Antibody Fv variants against a Microcella cation transporter

The target was a cation transporter from Microcella, possibly a single domain of it.

Target sequence: MSNAGSATSRTSGIGNGTAAPTSTQEFLVTGMTCGHCVASVKEEVGALDGIADVEVVLKKGGASRVTVTSAAPVDESAVRAAVEEAGYQLA

Starting Fv, with heavy (H:) and light (L:) chains each numbered sequentially: VH: QVQLKQSGAELMKPGASVKISCKATGYTFTEYYYEWVKQRPGHGLEWIGEISPKTGFTNYNEKFKGKATLTADTSSNTAYMQLSSLTSEDSAVYYCARDIYFIENGYYNDYLDFWGQGTSVTVSS VL: DIQLTQSPASLSASVGETVTITCRASGNLYGFLAWYQQKQGKSPQLLVYNANNLADGVPSRFSGSGSGTQYSLKINSLQPEDFGNYYCQHDSGDLITFGGGTKLELK

All structures and outcomes here were computed predictions, not laboratory measurements.

The first variant, H:Tyr33→Phe with L:Ser92→Thr, left the Fv a much weaker predicted binder than the start. In CDR-H1, H:Tyr33 had hydrogen-bonded to target Glu26 and Arg65, while L:Ser92 in CDR-L3 had paired backbones with target Ala63. No reliable pose emerged. Losing the tyrosine hydroxyl may have mattered, but the changes were not separated.

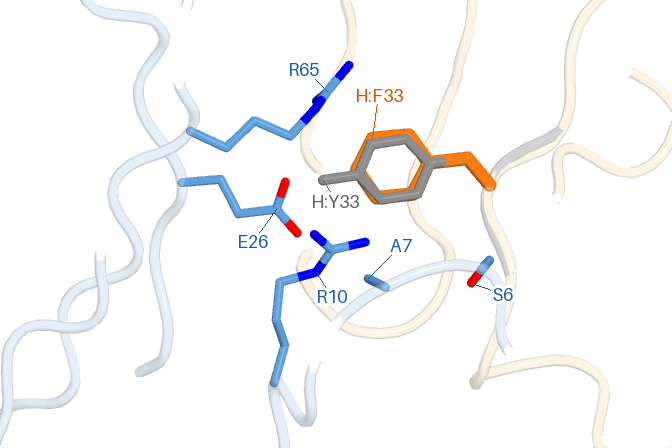
H:Tyr33→Phe overlaid on the earlier pose near Arg10, Glu26 and Arg65, with the old side chain gray, the new one orange and target residues blue. Throughout, dashed lines are the polar contacts of just the one model drawn; the text goes by what most predictions agree on, which may be fewer bonds.

H:Ile103→Val in CDR-H3 came out ahead of the start in predicted binding and became the running best. Both side chains rested against target Val57, but the pose shifted: H:Tyr101 reached target Arg65, and H:Gly106 formed a backbone hydrogen bond with target Leu58. The smaller hydrophobic residue may have let the loop settle closer.

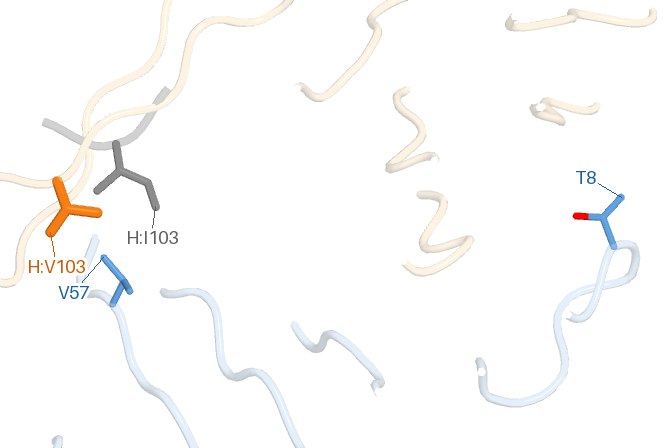
H:Ile103→Val with target Thr8 and Val57.

When H:Phe57→Tyr and H:Tyr101→Ala were applied, modelled binding weakened sharply. H:Phe57 in CDR-H2 had covered target Glu26 and Leu28, and H:Tyr101 had lain against target Arg65. One ring gained a polar group and the other was removed, but with no dependable pose, neither could be singled out.

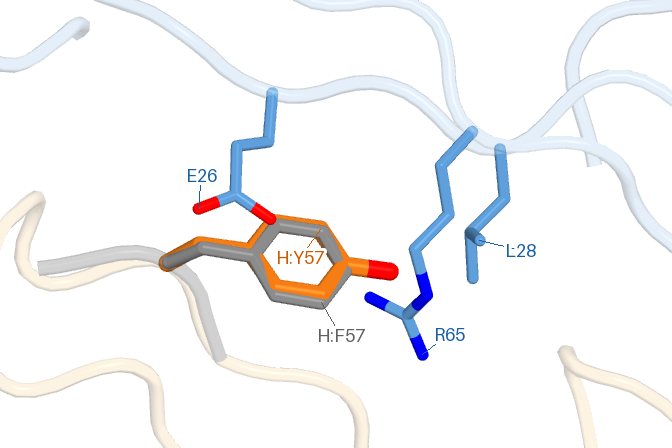
H:Phe57→Tyr overlaid on the earlier pose near target Glu26, Leu28 and Arg65.

The predicted effect of H:Val103→Glu on binding was strongly unfavorable. Glutamate lost hold of target Val57, and the shifted pose broke the hydrogen bonds from H:Gly106 to target Leu58 and from H:Tyr108 to target Ala63. A carboxylate probably suited this hydrophobic spot poorly.

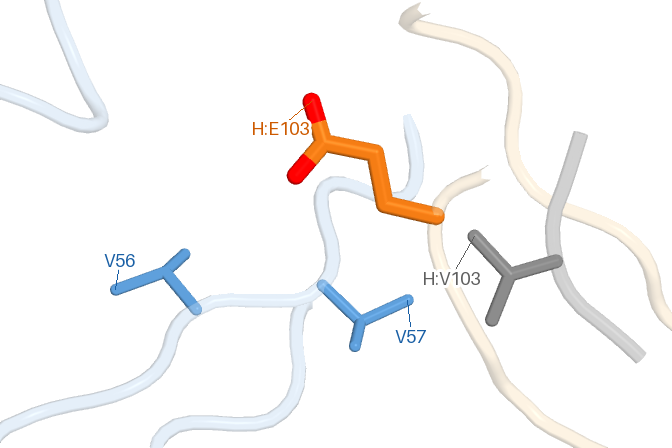
H:Val103→Glu with target Val56 and Val57.

Under H:Thr55→Asp in CDR-H2, predicted affinity fell steeply. The threonine had touched target Thr24 and hydrogen-bonded to target Glu26. The variant had no trustworthy pose, plausibly because aspartate replaced a hydrogen-bond donor with a negative charge beside that glutamate.

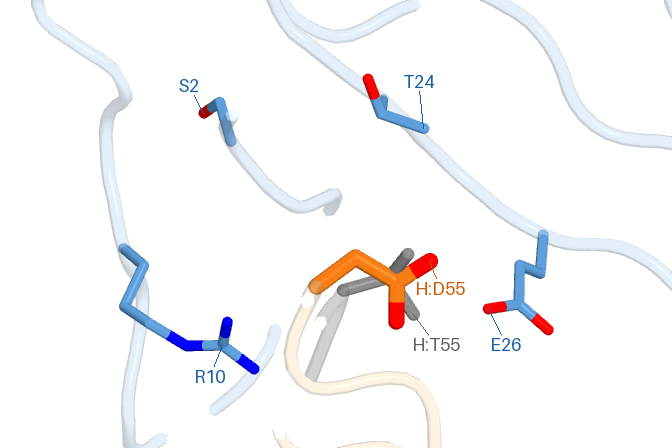
H:Thr55→Asp overlaid on the earlier pose near target Thr24 and Glu26.

H:Tyr108→Gln with L:Tyr30→Ser made the Fv a far weaker binder in the prediction. H:Tyr108 in CDR-H3 had spanned target Val57, Leu58, Lys59, Ser64 and Arg65 and hydrogen-bonded to the Ala63 backbone; glutamine kept only the Val57 contact and the backbone bond to Leu58. In CDR-L1, serine retained target Lys60 but lost Gly61. H:Val103 and H:Gly106 also disengaged, suggesting that one or both rings helped seat the Fv.

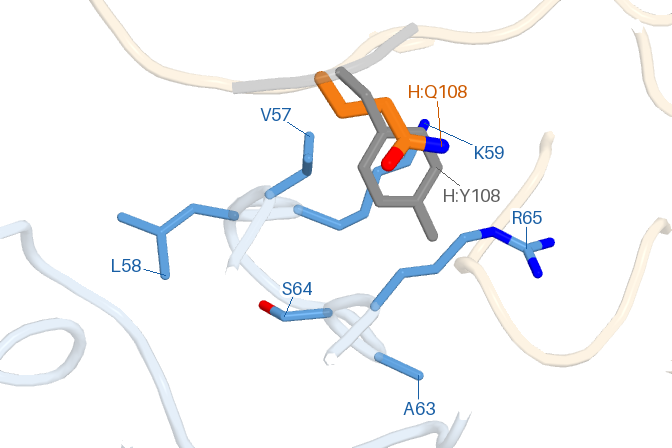
H:Tyr108→Gln with target Val57, Leu58, Lys59, Ala63, Ser64 and Arg65.

H:Ser52→Phe in CDR-H2 was predicted to finish far behind the running best. The serine had hydrogen-bonded to target Glu26, and its replacement yielded no convincing pose. Phenylalanine could not supply that bond and was probably too bulky.

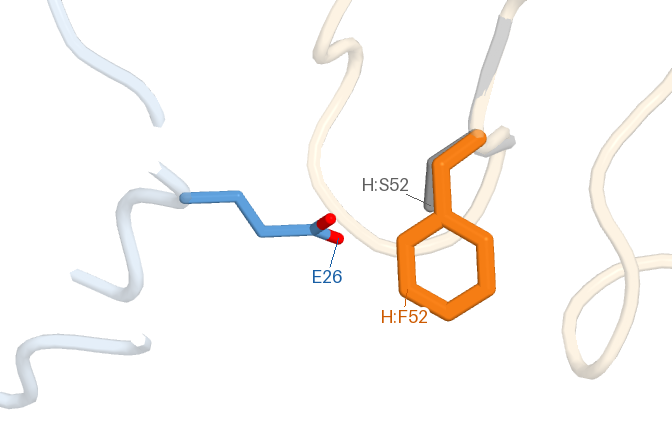
H:Ser52→Phe overlaid on the earlier pose near target Glu26.

With H:Tyr33→Phe and L:Asp91→Gln applied, the computed interaction became much weaker. Phenylalanine again lacked the hydroxyl that had engaged target Glu26 and Arg65, while L:Asp91 in CDR-L3 had bonded to target Lys59 through its backbone. The pose was too uncertain to show which change was responsible.

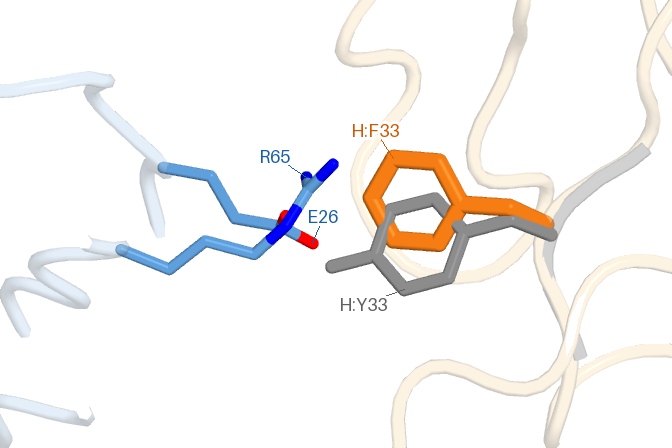
H:Tyr33→Phe overlaid on the earlier pose near target Glu26 and Arg65.

H:Tyr33→Arg with L:Tyr30→Lys had a strongly unfavorable effect on modelled binding. The arginine lost the tyrosine's hydrogen bonds and sat against the like-charged target Arg65, with no bond to Glu26. L:Lys30 still touched target Lys60 and Gly61, while H:Tyr101 slipped off target Arg65. Repulsion at either changed position could have contributed.

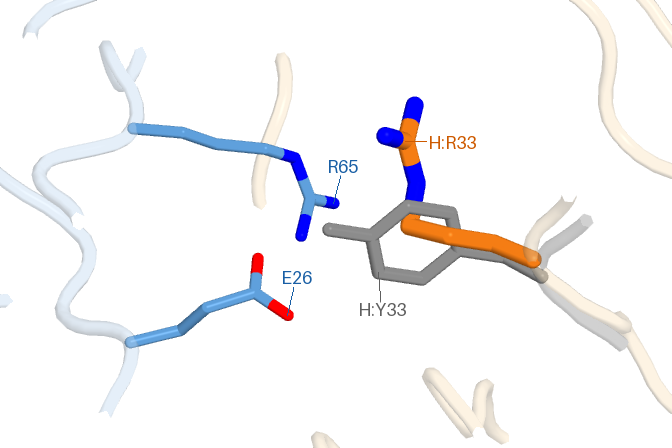
H:Tyr33→Arg with target Glu26 and Arg65.

Under H:Phe57→Tyr and H:Val103→Asp, expected affinity dropped heavily. The original residues had lain on target Glu26 and Leu28, and on target Val57, respectively; the variant found no credible pose. An acid at H:103 echoed the earlier glutamate result, though the added hydroxyl at H:57 may also have hurt.

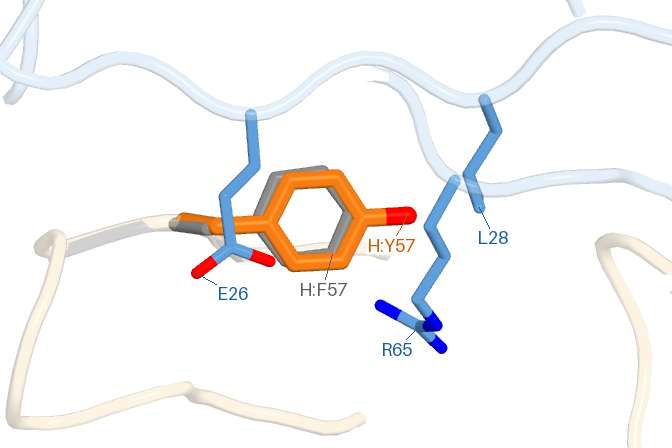
H:Phe57→Tyr overlaid on the earlier pose near target Glu26, Leu28 and Arg65.

H:Tyr101→Phe with H:Phe102→Leu, both in CDR-H3, gave a stronger predicted binder and a new running best. H:Phe101 kept a ring against target Arg65, so the hydroxyl appeared dispensable, and neither residue at H:102 held a lasting target contact. As the pose shifted, H:Tyr108 gained a hydrogen bond to target Arg65, which could not be credited to either change alone.

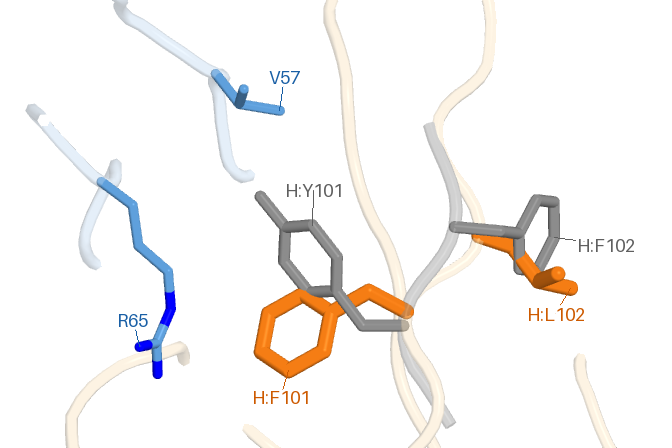
H:Tyr101→Phe and H:Phe102→Leu with target Val57 and Arg65.

H:Asn59→Arg with L:Asp94→Leu ranked ahead of the running best in predicted binding and replaced it. In CDR-L3, leucine kept the contact with target Ala63 and added Leu28, a plausible hydrophobic gain. In CDR-H2, arginine stayed on target Leu28 but brought positive charge near Arg65. The pair improved despite H:Tyr108 and L:Gly93 losing their hydrogen bonds to target Arg65; the separate contributions remained unknown.

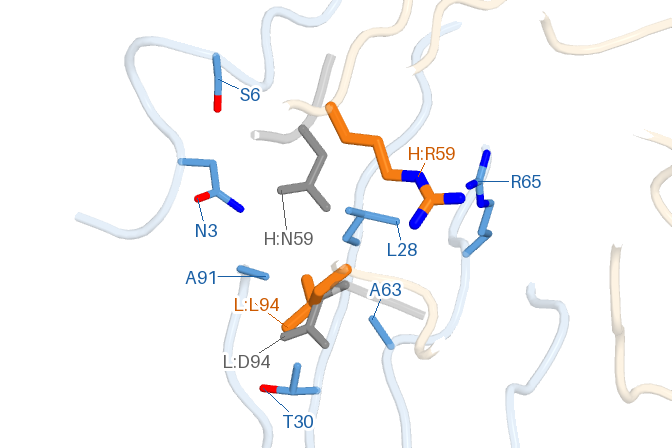
L:Asp94→Leu and H:Asn59→Arg with target Leu28, Thr30, Ala63 and Arg65.

When L:Asp91→Ser was applied, modelled binding weakened. The backbone bond to target Lys59 survived, but H:Tyr33 lost its hydrogen bond to target Arg65. The aspartate may have helped indirectly, through loop shape or negative charge near the target's lysine.

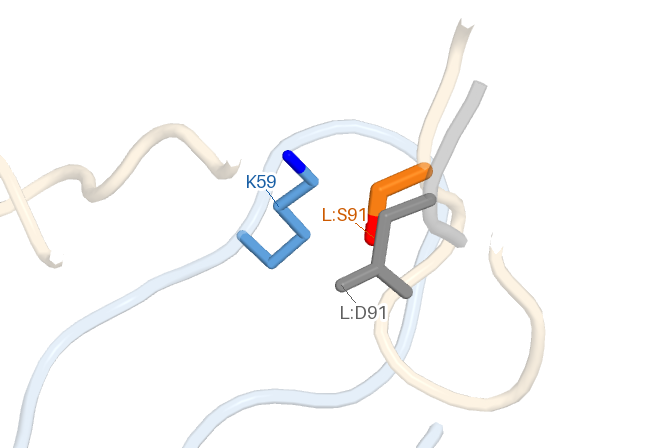
L:Asp91→Ser with target Lys59.

The predicted effect of H:Thr58→Ile in CDR-H2 was roughly neutral, and the change was not kept. Neither residue engaged the target consistently, which probably explained the tolerance, although neighboring H:Arg59 lost contact with target Leu28.

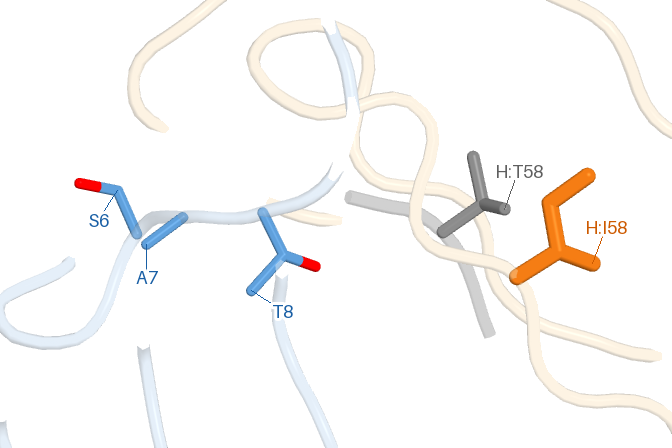
H:Thr58→Ile with target Ser6, Ala7 and Thr8.

Under H:Tyr33→Ile and H:Gly106→Arg, computed affinity went far down. Isoleucine only grazed target Arg65 and lacked the tyrosine's hydrogen bonds, while H:Arg106 in CDR-H3 kept the backbone bond to target Leu58. The shifted pose also broke the H:Ser52 bond to target Glu26 and the H:Asp110 salt bridge to target Lys59. Either change could have disturbed these polar anchors.

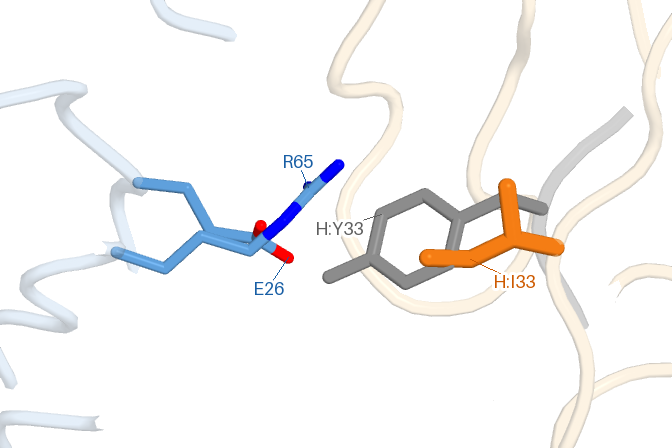
H:Tyr33→Ile with target Glu26 and Arg65.

L:Gly93→Ser in CDR-L3 left the Fv a weaker predicted binder. Glycine had only brushed the target, whereas serine touched target Ala63 and hydrogen-bonded to its backbone. H:Tyr108 regained its bond to target Arg65, but H:Arg59 and L:Leu94 both moved off target Leu28. The lost packing apparently outweighed the new bonds.

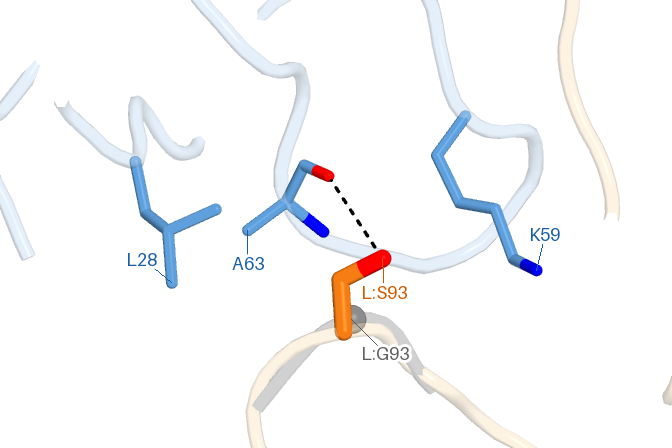
L:Gly93→Ser with target Leu28, Lys59 and Ala63, the old binder overlaid on the new pose.

H:Phe57→Leu with H:Tyr107→Ala was expected to trail the running best by a wide margin. Leucine kept target Glu26 but lost Leu28 and Arg65. In CDR-H3, H:Tyr107 had lain along target Leu58 and Lys60, whereas alanine scarcely reached Leu58. H:Tyr33 also lost its bond to target Arg65. The combined loss of aromatic surface was a likely cause.

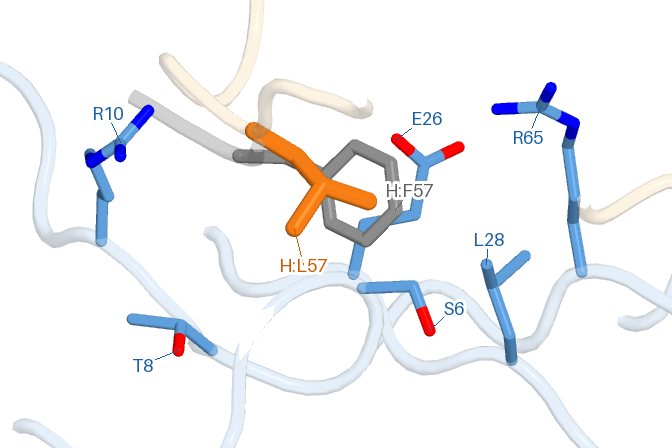
H:Phe57→Leu with target Glu26, Leu28 and Arg65.

When H:Tyr33→Arg and H:Gly106→Ser were applied, predicted binding stayed about level, and the running best was retained. This time the arginine formed a salt bridge with target Glu26, perhaps offsetting its closeness to target Arg65. H:Ser106 preserved the backbone bond to target Leu58, and H:Phe101 gained contact with target Val57. Both the background and the accompanying change differed from the earlier arginine variant, so the contrast had no isolated cause.

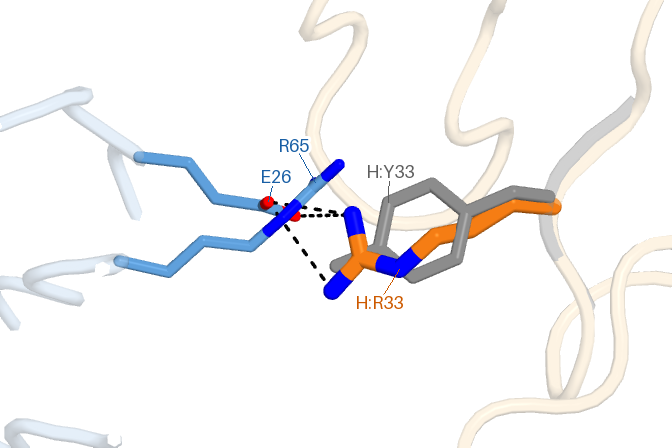
H:Tyr33→Arg with target Glu26 and Arg65.

The best design overall carried H:Asn59→Arg, H:Tyr101→Phe, H:Phe102→Leu, H:Ile103→Val and L:Asp94→Leu. It had a confidently modelled interface and was predicted to bind far better than the start.

Final sequence: VH: QVQLKQSGAELMKPGASVKISCKATGYTFTEYYYEWVKQRPGHGLEWIGEISPKTGFTRYNEKFKGKATLTADTSSNTAYMQLSSLTSEDSAVYYCARDIFLVENGYYNDYLDFWGQGTSVTVSS VL: DIQLTQSPASLSASVGETVTITCRASGNLYGFLAWYQQKQGKSPQLLVYNANNLADGVPSRFSGSGSGTQYSLKINSLQPEDFGNYYCQHDSGLLITFGGGTKLELK

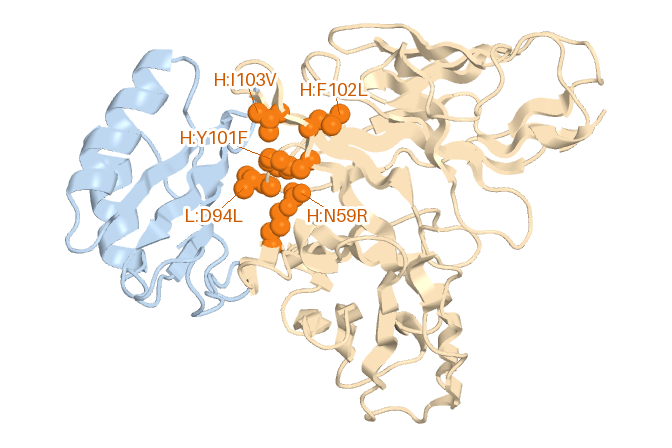
The final complex, with the target pale blue, the binder pale orange and side chains that differ from the start as orange spheres.

Around the target's strand residues Glu26 and Arg65, the predictions favored hydrogen-bond donors: small ones at H:Ser52 and H:Thr55, and tyrosine at H:33, where arginine held level only in the variant in which it bridged to Glu26. H:Glu50 paired with target Arg65, and H:Phe57 and H:Phe101 supplied rings against it. Hydrophobic partners were preferred at target Val57 (H:Val103) and, apparently, Leu28 (L:Leu94).

Along target Leu58 to Ala63, the favored design used the rings of H:Tyr107, H:Tyr108, L:Tyr30 and L:Phe32, backbone bonds from H:Gly106, H:Tyr108, L:Asp91 and L:Ser92, and the polar H:Asn109 and H:Asp110 at Lys59. The predictions argued against acids at H:55 or H:103, bulk at H:52, and serine at L:91 or L:93. On the evidence of paired changes only, they also disfavored nonpolar residues at H:33, tyrosine at H:57, and removing the contacting aromatic rings.